# Mutating a nanobody against a DUF5412 domain-containing protein

The target is a DUF5412 domain-containing protein from Bacillales.

Target sequence: MPEGEFFKQAISPNKTYTINFYKINGGATTDFSIRGELLNNKTQEKKNIYWEYGTDHVKASWIDDHTVVINSHKLDVRKDTYDWRRE

Starting nanobody, numbered sequentially rather than by an antibody scheme: ELQLVESGGGLVQAGGSLTVSCAASGRTIIDLFMGWSRQAPGKERELVAGILLFGKTVYADSVKGRFTISRDNAKNTLYLQMNSLKPEDTAMYYCAALVDDEFDVETGWKFDYWGQGTQVTVSG

The predicted pose of the binder on its target:
């Protein structure tokens, strides 16, 4: 999975989690992909929780300190992920 | 109310180094998105470097590898270390801050608080 270019950071309400968003340019004939990487700010553990194709923007809205809506996908970051290839 | 005061600008020879500082008062800066922007005469203000939360920094391509942004939370001060300076780095350098839980480098994003700027002039 390419790392991509960072473009956005969103912080959970009590600052337990950070999501860093990276944009991956697919070249001249493909759309952008977006990768969302979750950081647990207390443990420093990281994992990808979001991968989307065909967009160059992201809207992330936290409902509480562990639940976020990313471009209409609601995720409990402790257990959920979204990958457009598997959905 | 957050106030930002830059210092450390001056005249420096090409190839030289300079550190500019931004003292913040009225509020701690530990949980703010902060950055340095610059404006050369006749040009638009551009973001040079940003320091986000939890270890994330961003840089303009023109300064990557030469400039380093950092923050001293105990002194409530933001820094920009500028190395290998070039004449095209000549500009007024502004400290800026955003109070938000989200930072996006590519959309109509703007800082809420700005300092008055410090002049950096690179000769040679």

Every structure and binding effect below comes from predicting the complex and assessing its interface by computer, with nothing measured in the lab.

## 1. D104V

The first variant puts D104V in the nanobody's CDR3 loop, and predicted affinity falls sharply. In the starting design, D104 lies against the target's K8 and forms a salt bridge with it. Valine has no charge to offer that lysine, which may be why the model can no longer place the nanobody with confidence.

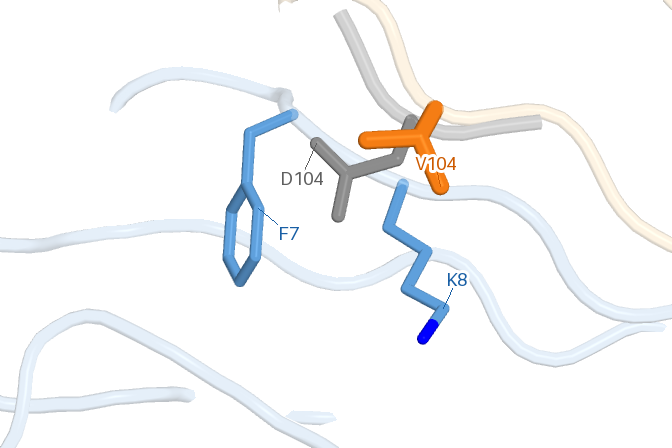
D104V beside target F7 and K8, with the old side chain in gray, the new one in orange and target residues in blue. Each close-up shows one of several predicted models, with close polar atoms joined by dashes; the text counts only contacts that most of the models share.

## 2. L53I

L53I, in CDR2, underperforms the starting design in silico by a wide margin. L53 rests on target I11 while its backbone hydrogen-bonds to target Q9. Isoleucine is just as large and hydrophobic, but it branches closer to the backbone and could disturb both contacts. No reliable complex emerges to test that idea.

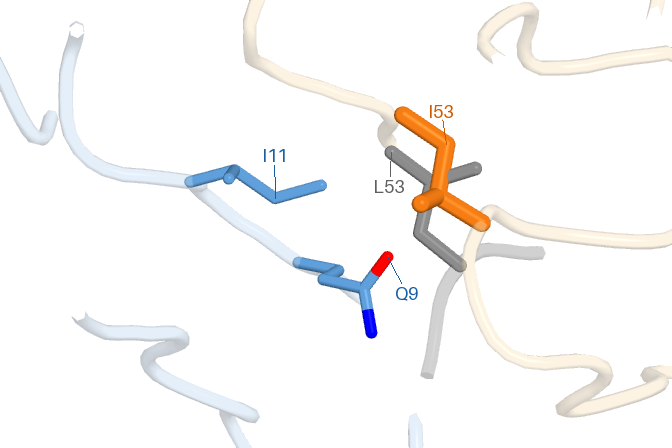
L53I with target Q9 and I11.

## 3. F54Y and V105L

Together, F54Y in CDR2 and V105L in CDR3 are predicted to strengthen binding. Y54 sits against target I11 and N41, as the phenylalanine did. L105 keeps valine's contact with target F7 and the hydrogen bond between their backbones.

Tyrosine's hydroxyl may suit the polar surroundings of N41, and leucine's longer reach may improve the fit, but neither mutation is tested alone. Both enter the baseline, the design on which the next variant is built.

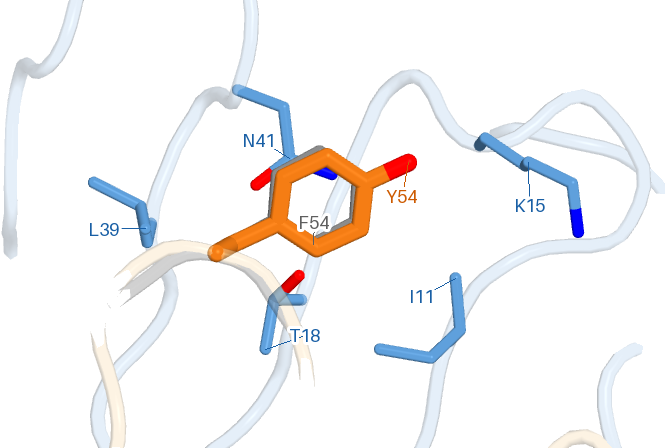
F54Y among target I11, K15, T18, L39 and N41.

## 4. K56L

With K56L in CDR2, predicted binding is weaker than the baseline's. The lysine lies along target F6 and hydrogen-bonds to target Y22, while leucine keeps only the F6 contact. The missing bond and leucine's different shape are both possible causes, and this variant cannot separate them.

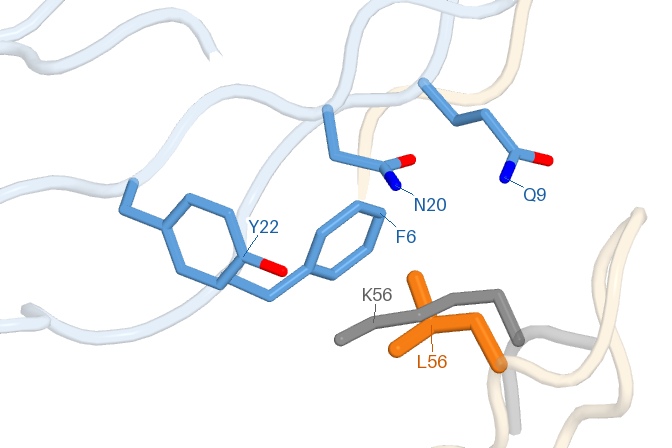
K56L near target F6, Q9, N20 and Y22.

## 5. D104M

D104M is far inferior to the baseline by the score. It removes the CDR3 carboxylate that pairs with target K8, and the nanobody's placement becomes uncertain. Methionine is flexible and unbranched, so the earlier result with valine is unlikely to be a matter of branching alone.

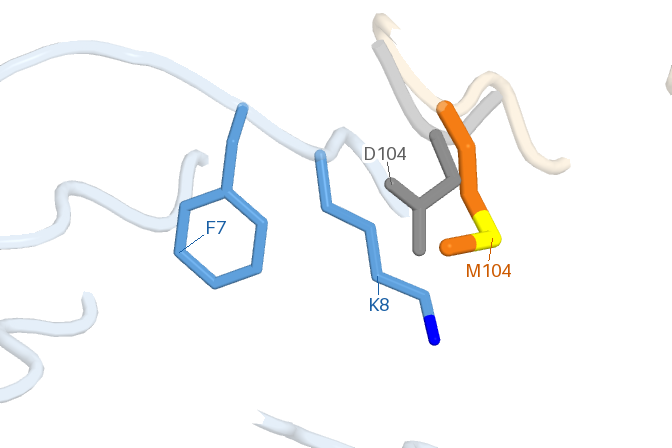
D104M next to target F7 and K8.

## 6. D104L

D104L is predicted to weaken binding greatly. Leucine is closer to aspartate in shape but cannot form the salt bridge to target K8, and again no convincing complex appears. Three hydrophobic replacements now agree, suggesting that this position needs aspartate's charge or polarity.

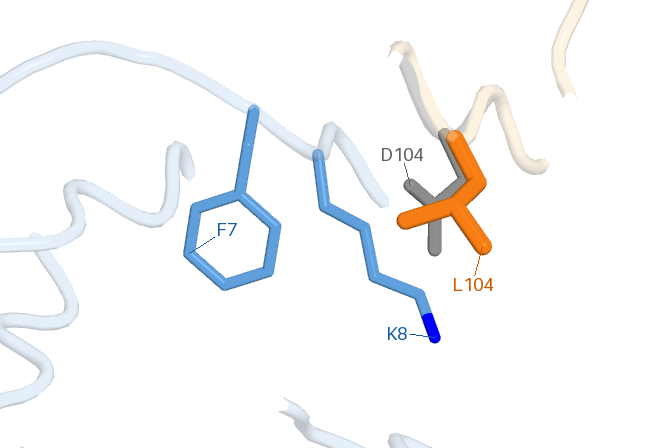
D104L alongside target F7 and K8.

## 7. L105P

After L105P in CDR3, predicted affinity falls steeply. L105 touches target F7 and shares a backbone hydrogen bond with it, part of a strand-like pairing between CDR3 and the target. Proline lacks an amide hydrogen and restricts the backbone, so it probably disrupts that pairing. The model finds no dependable binding arrangement.

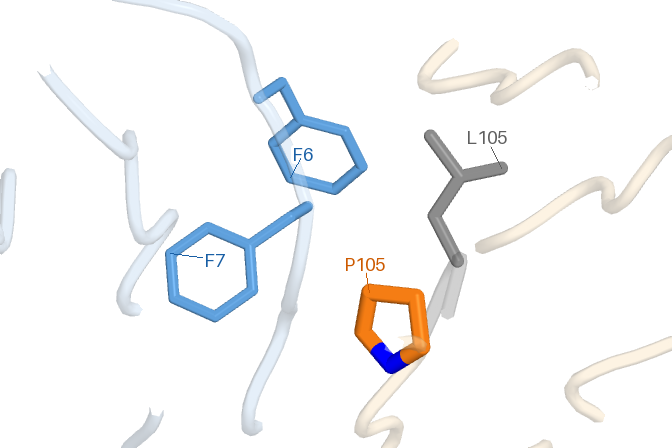
L105P with target F6 and F7.

## 8. L52Y

The CDR2 mutation L52Y makes predicted binding much weaker. Leucine nestles against target F6 and Q9, and a larger, rigid tyrosine ring may not fit the same space. Crowding remains an inference, since the variant's predicted complex is too uncertain to read.

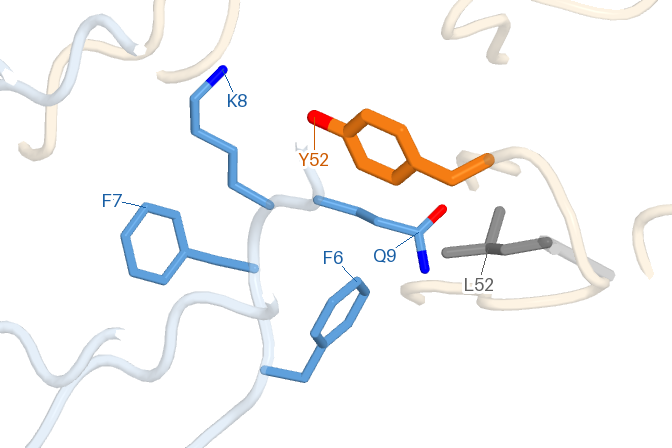
L52Y beside target F6, F7, K8 and Q9.

## 9. Y54W

Y54W, also in CDR2, heavily underperforms the baseline in silico. Both phenylalanine and tyrosine fit against target I11 and N41, whereas tryptophan leaves the nanobody without a well-defined position. The site seems to accommodate a single aromatic ring more readily than a fused pair.

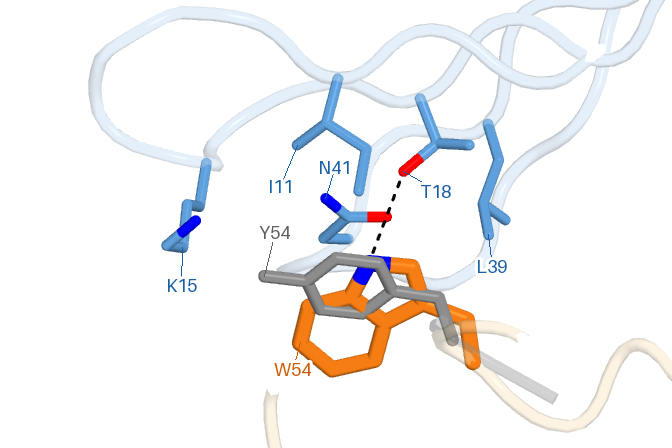
Y54W among target I11, K15, T18, L39 and N41.

## 10. E102Y

E102Y in CDR3 is far inferior by the score. The glutamate's salt bridge to target K8 disappears. Tyrosine instead lies against target A10, S61 and W62 and hydrogen-bonds to the W62 backbone, while the nanobody's D101 gains a salt bridge to target K15.

These additions apparently fail to make up for the lost pairing with K8. A side chain can touch more of the target and still give a poorer prediction.

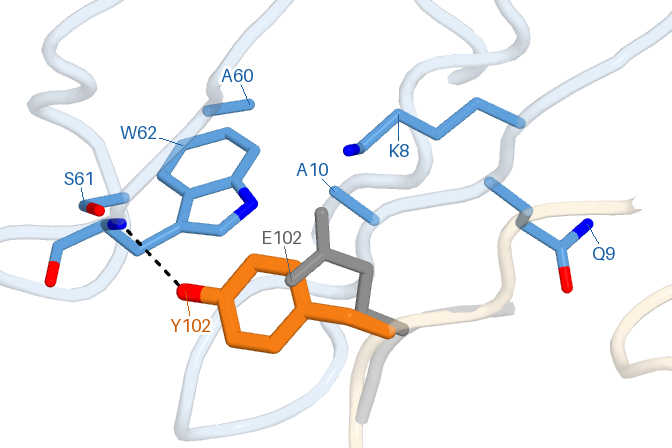
E102Y with target K8, Q9, A10, A60, S61 and W62.

## 11. D101N

With D101N in CDR3, predicted affinity rises. The backbone hydrogen bond between this position and target I11 stays, and the asparagine side chain adds its own bond to the I11 backbone. An amide can donate a hydrogen bond where a carboxylate can only accept one, which plausibly explains the gain. N101 joins the baseline.

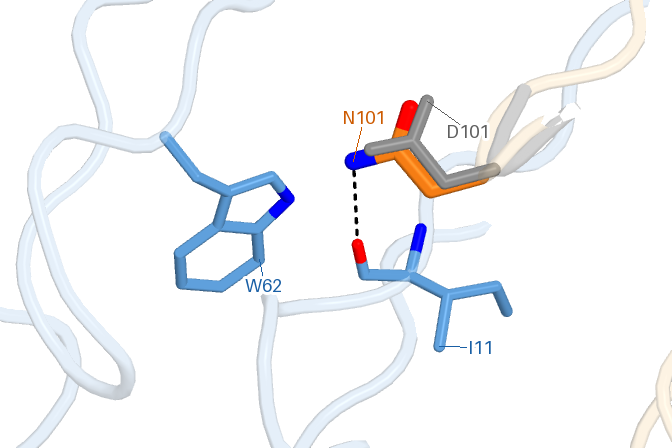
D101N near target I11 and W62.

## 12. F33A and L105R

Combining F33A in CDR1 with L105R in CDR3 is predicted to weaken binding severely, and no trustworthy complex results. Alanine removes the ring that rests on target I11. Arginine puts a long, charged side chain where leucine meets target F7. Either could spoil a hydrophobic contact, and their shares of the loss are unknown.

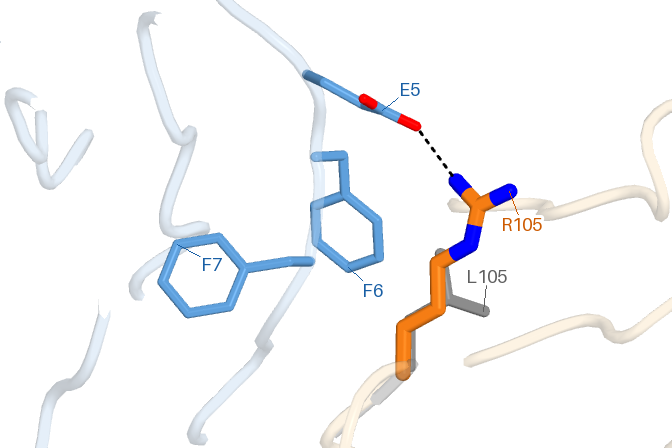
L105R beside target E5, F6 and F7.

## 13. F33S

F33S alone leaves predicted binding much weaker. The small, polar serine gives up phenylalanine's contact with target I11 and makes no lasting one of its own.

CDR3 changes too. N101 now leans on target I11 but loses its side-chain hydrogen bond there, E102 trades packing against target A10 for K8, and F103 picks up target F6. The F33 ring may therefore both cover I11 and help position CDR3.

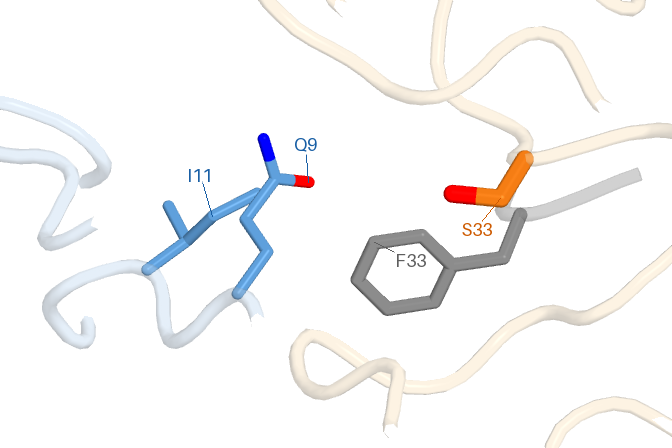
F33S with target Q9 and I11.

## 14. F33M

F33M underperforms in silico by a large margin. Methionine preserves the hydrophobic character of this CDR1 position, yet it only grazes target Q9 and I11. A new contact between the nanobody's F103 and target F6 does not compensate. Phenylalanine's broad, flat shape appears to matter beyond its hydrophobicity.

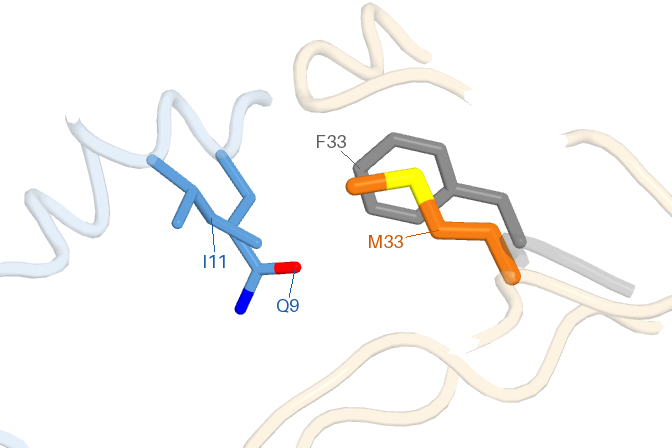
F33M next to target Q9 and I11.

## 15. F103T

With F103T in CDR3, predicted affinity falls a long way, and the binding arrangement becomes unclear. F103 meets target Q9 through a backbone-to-backbone hydrogen bond that threonine could also make, so the contacts do not explain the loss. The ring may help hold the loop in shape.

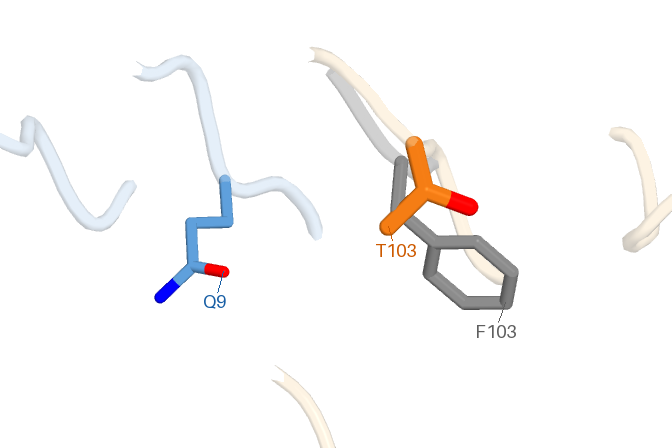
F103T beside target Q9.

## 16. N101V

N101V is greatly inferior to the baseline by the score. Asparagine bonds to the backbone of target I11 through both its main chain and its side chain, while the valine variant cannot be placed reliably. Aspartate also lacks the side-chain bond yet supports a complex, so valine's branched, nonpolar shape is probably part of the problem.

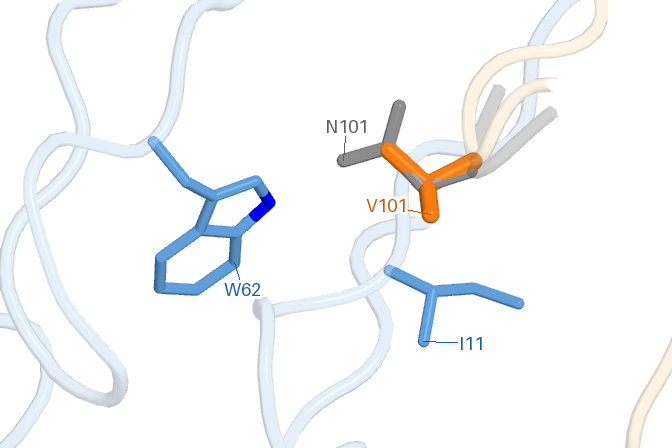
N101V near target I11 and W62.

## 17. T57I

T57I in CDR2 outperforms the baseline in silico. Neither threonine nor isoleucine touches the target consistently, so direct contacts offer no explanation. The position lies between the nanobody's K56 and V58, which both meet target F6, and an indirect effect on that segment is possible. I57 is carried forward.

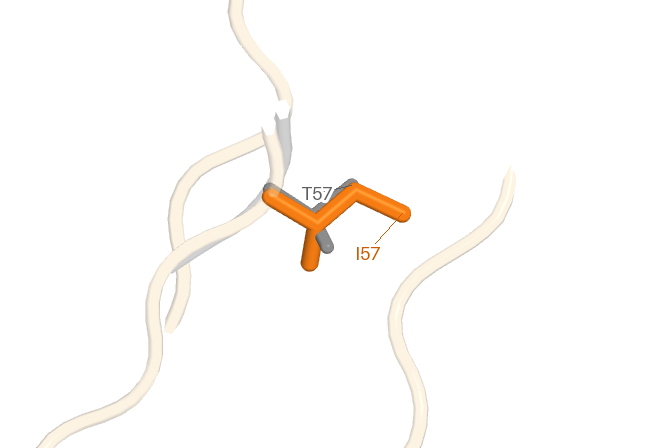
T57I, with no target residue close enough to be drawn.

## 18. F33M and T107E

Pairing F33M in CDR1 with T107E in CDR3 is predicted to weaken binding. M33 again only brushes target Q9 and I11, and position 107 has no persistent target contact before or after. N101 exchanges its side-chain hydrogen bond for packing against target I11, and E102 shifts its packing from target A10 to K8.

The loss is milder than with F33M alone, but the baseline now contains I57, so the difference cannot be assigned to T107E.

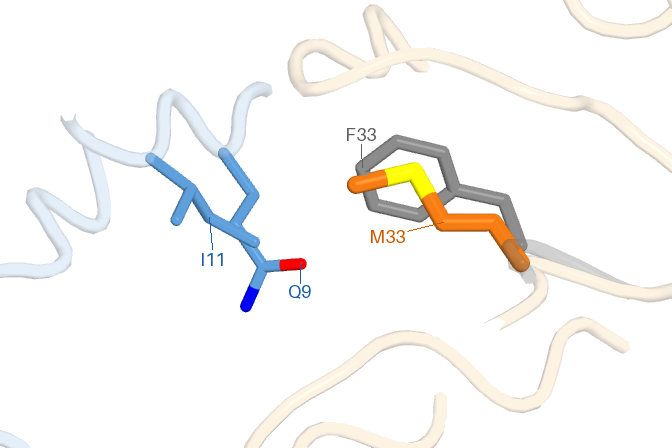
F33M alongside target Q9 and I11.

## 19. K56V

K56V in CDR2 leaves predicted affinity about unchanged, and the baseline keeps its lysine. Like leucine, valine retains the contact with target F6 and loses the hydrogen bond to target Y22. That bond therefore looks dispensable, and the K56L result more likely reflects how leucine's shape fits here.

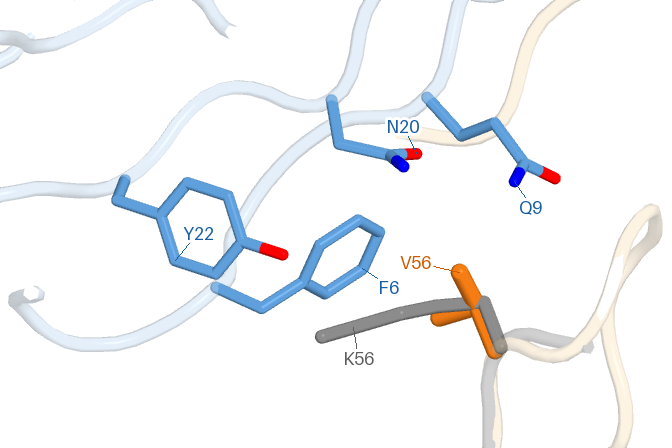
K56V near target F6, Q9, N20 and Y22.

## The final design and what the target favors

The best design carries F54Y, T57I, D101N and V105L. Its predicted binding is much stronger than the starting nanobody's, with moderate confidence in the modelled interface.

Final sequence: ELQLVESGGGLVQAGGSLTVSCAASGRTIIDLFMGWSRQAPGKERELVAGILLYGKIVYADSVKGRFTISRDNAKNTLYLQMNSLKPEDTAMYYCAALVDNEFDLETGWKFDYWGQGTQVTVSG

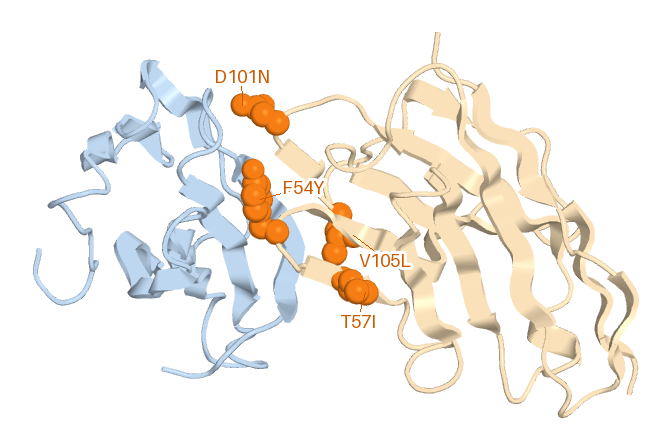
The final complex, with the target in pale blue, the nanobody in pale orange and side chains that differ from the start as orange spheres.

The predictions favor a CDR3 that runs along the target's strand, with nanobody positions 101, 103 and 105 pairing backbone to backbone with target I11, Q9 and F7. Asparagine suits 101, where it adds a hydrogen bond, and phenylalanine is preferred over threonine at 103. A hydrophobic residue suits 105, where the final leucine covers target F6 and F7. Acidic side chains at 102 and 104 pair with target K8. The nanobody's E106 likewise pairs with target K23, though no variant tests it.

Around that strand, the predictions favor closely fitted hydrophobic side chains. The nanobody's F33, L53 and a single aromatic ring at 54 gather on target I11, while L52, K56 and V58 meet target F6. Lysine and valine serve about equally at 56, and isoleucine is preferred at 57 despite making no steady contact.

They disfavor removing the acids that face K8, putting proline at 105 or valine at 101, and taking the ring from 33 or 103. Extra bulk at 52 or 54 also fares poorly, as does even a shift in branching at 53.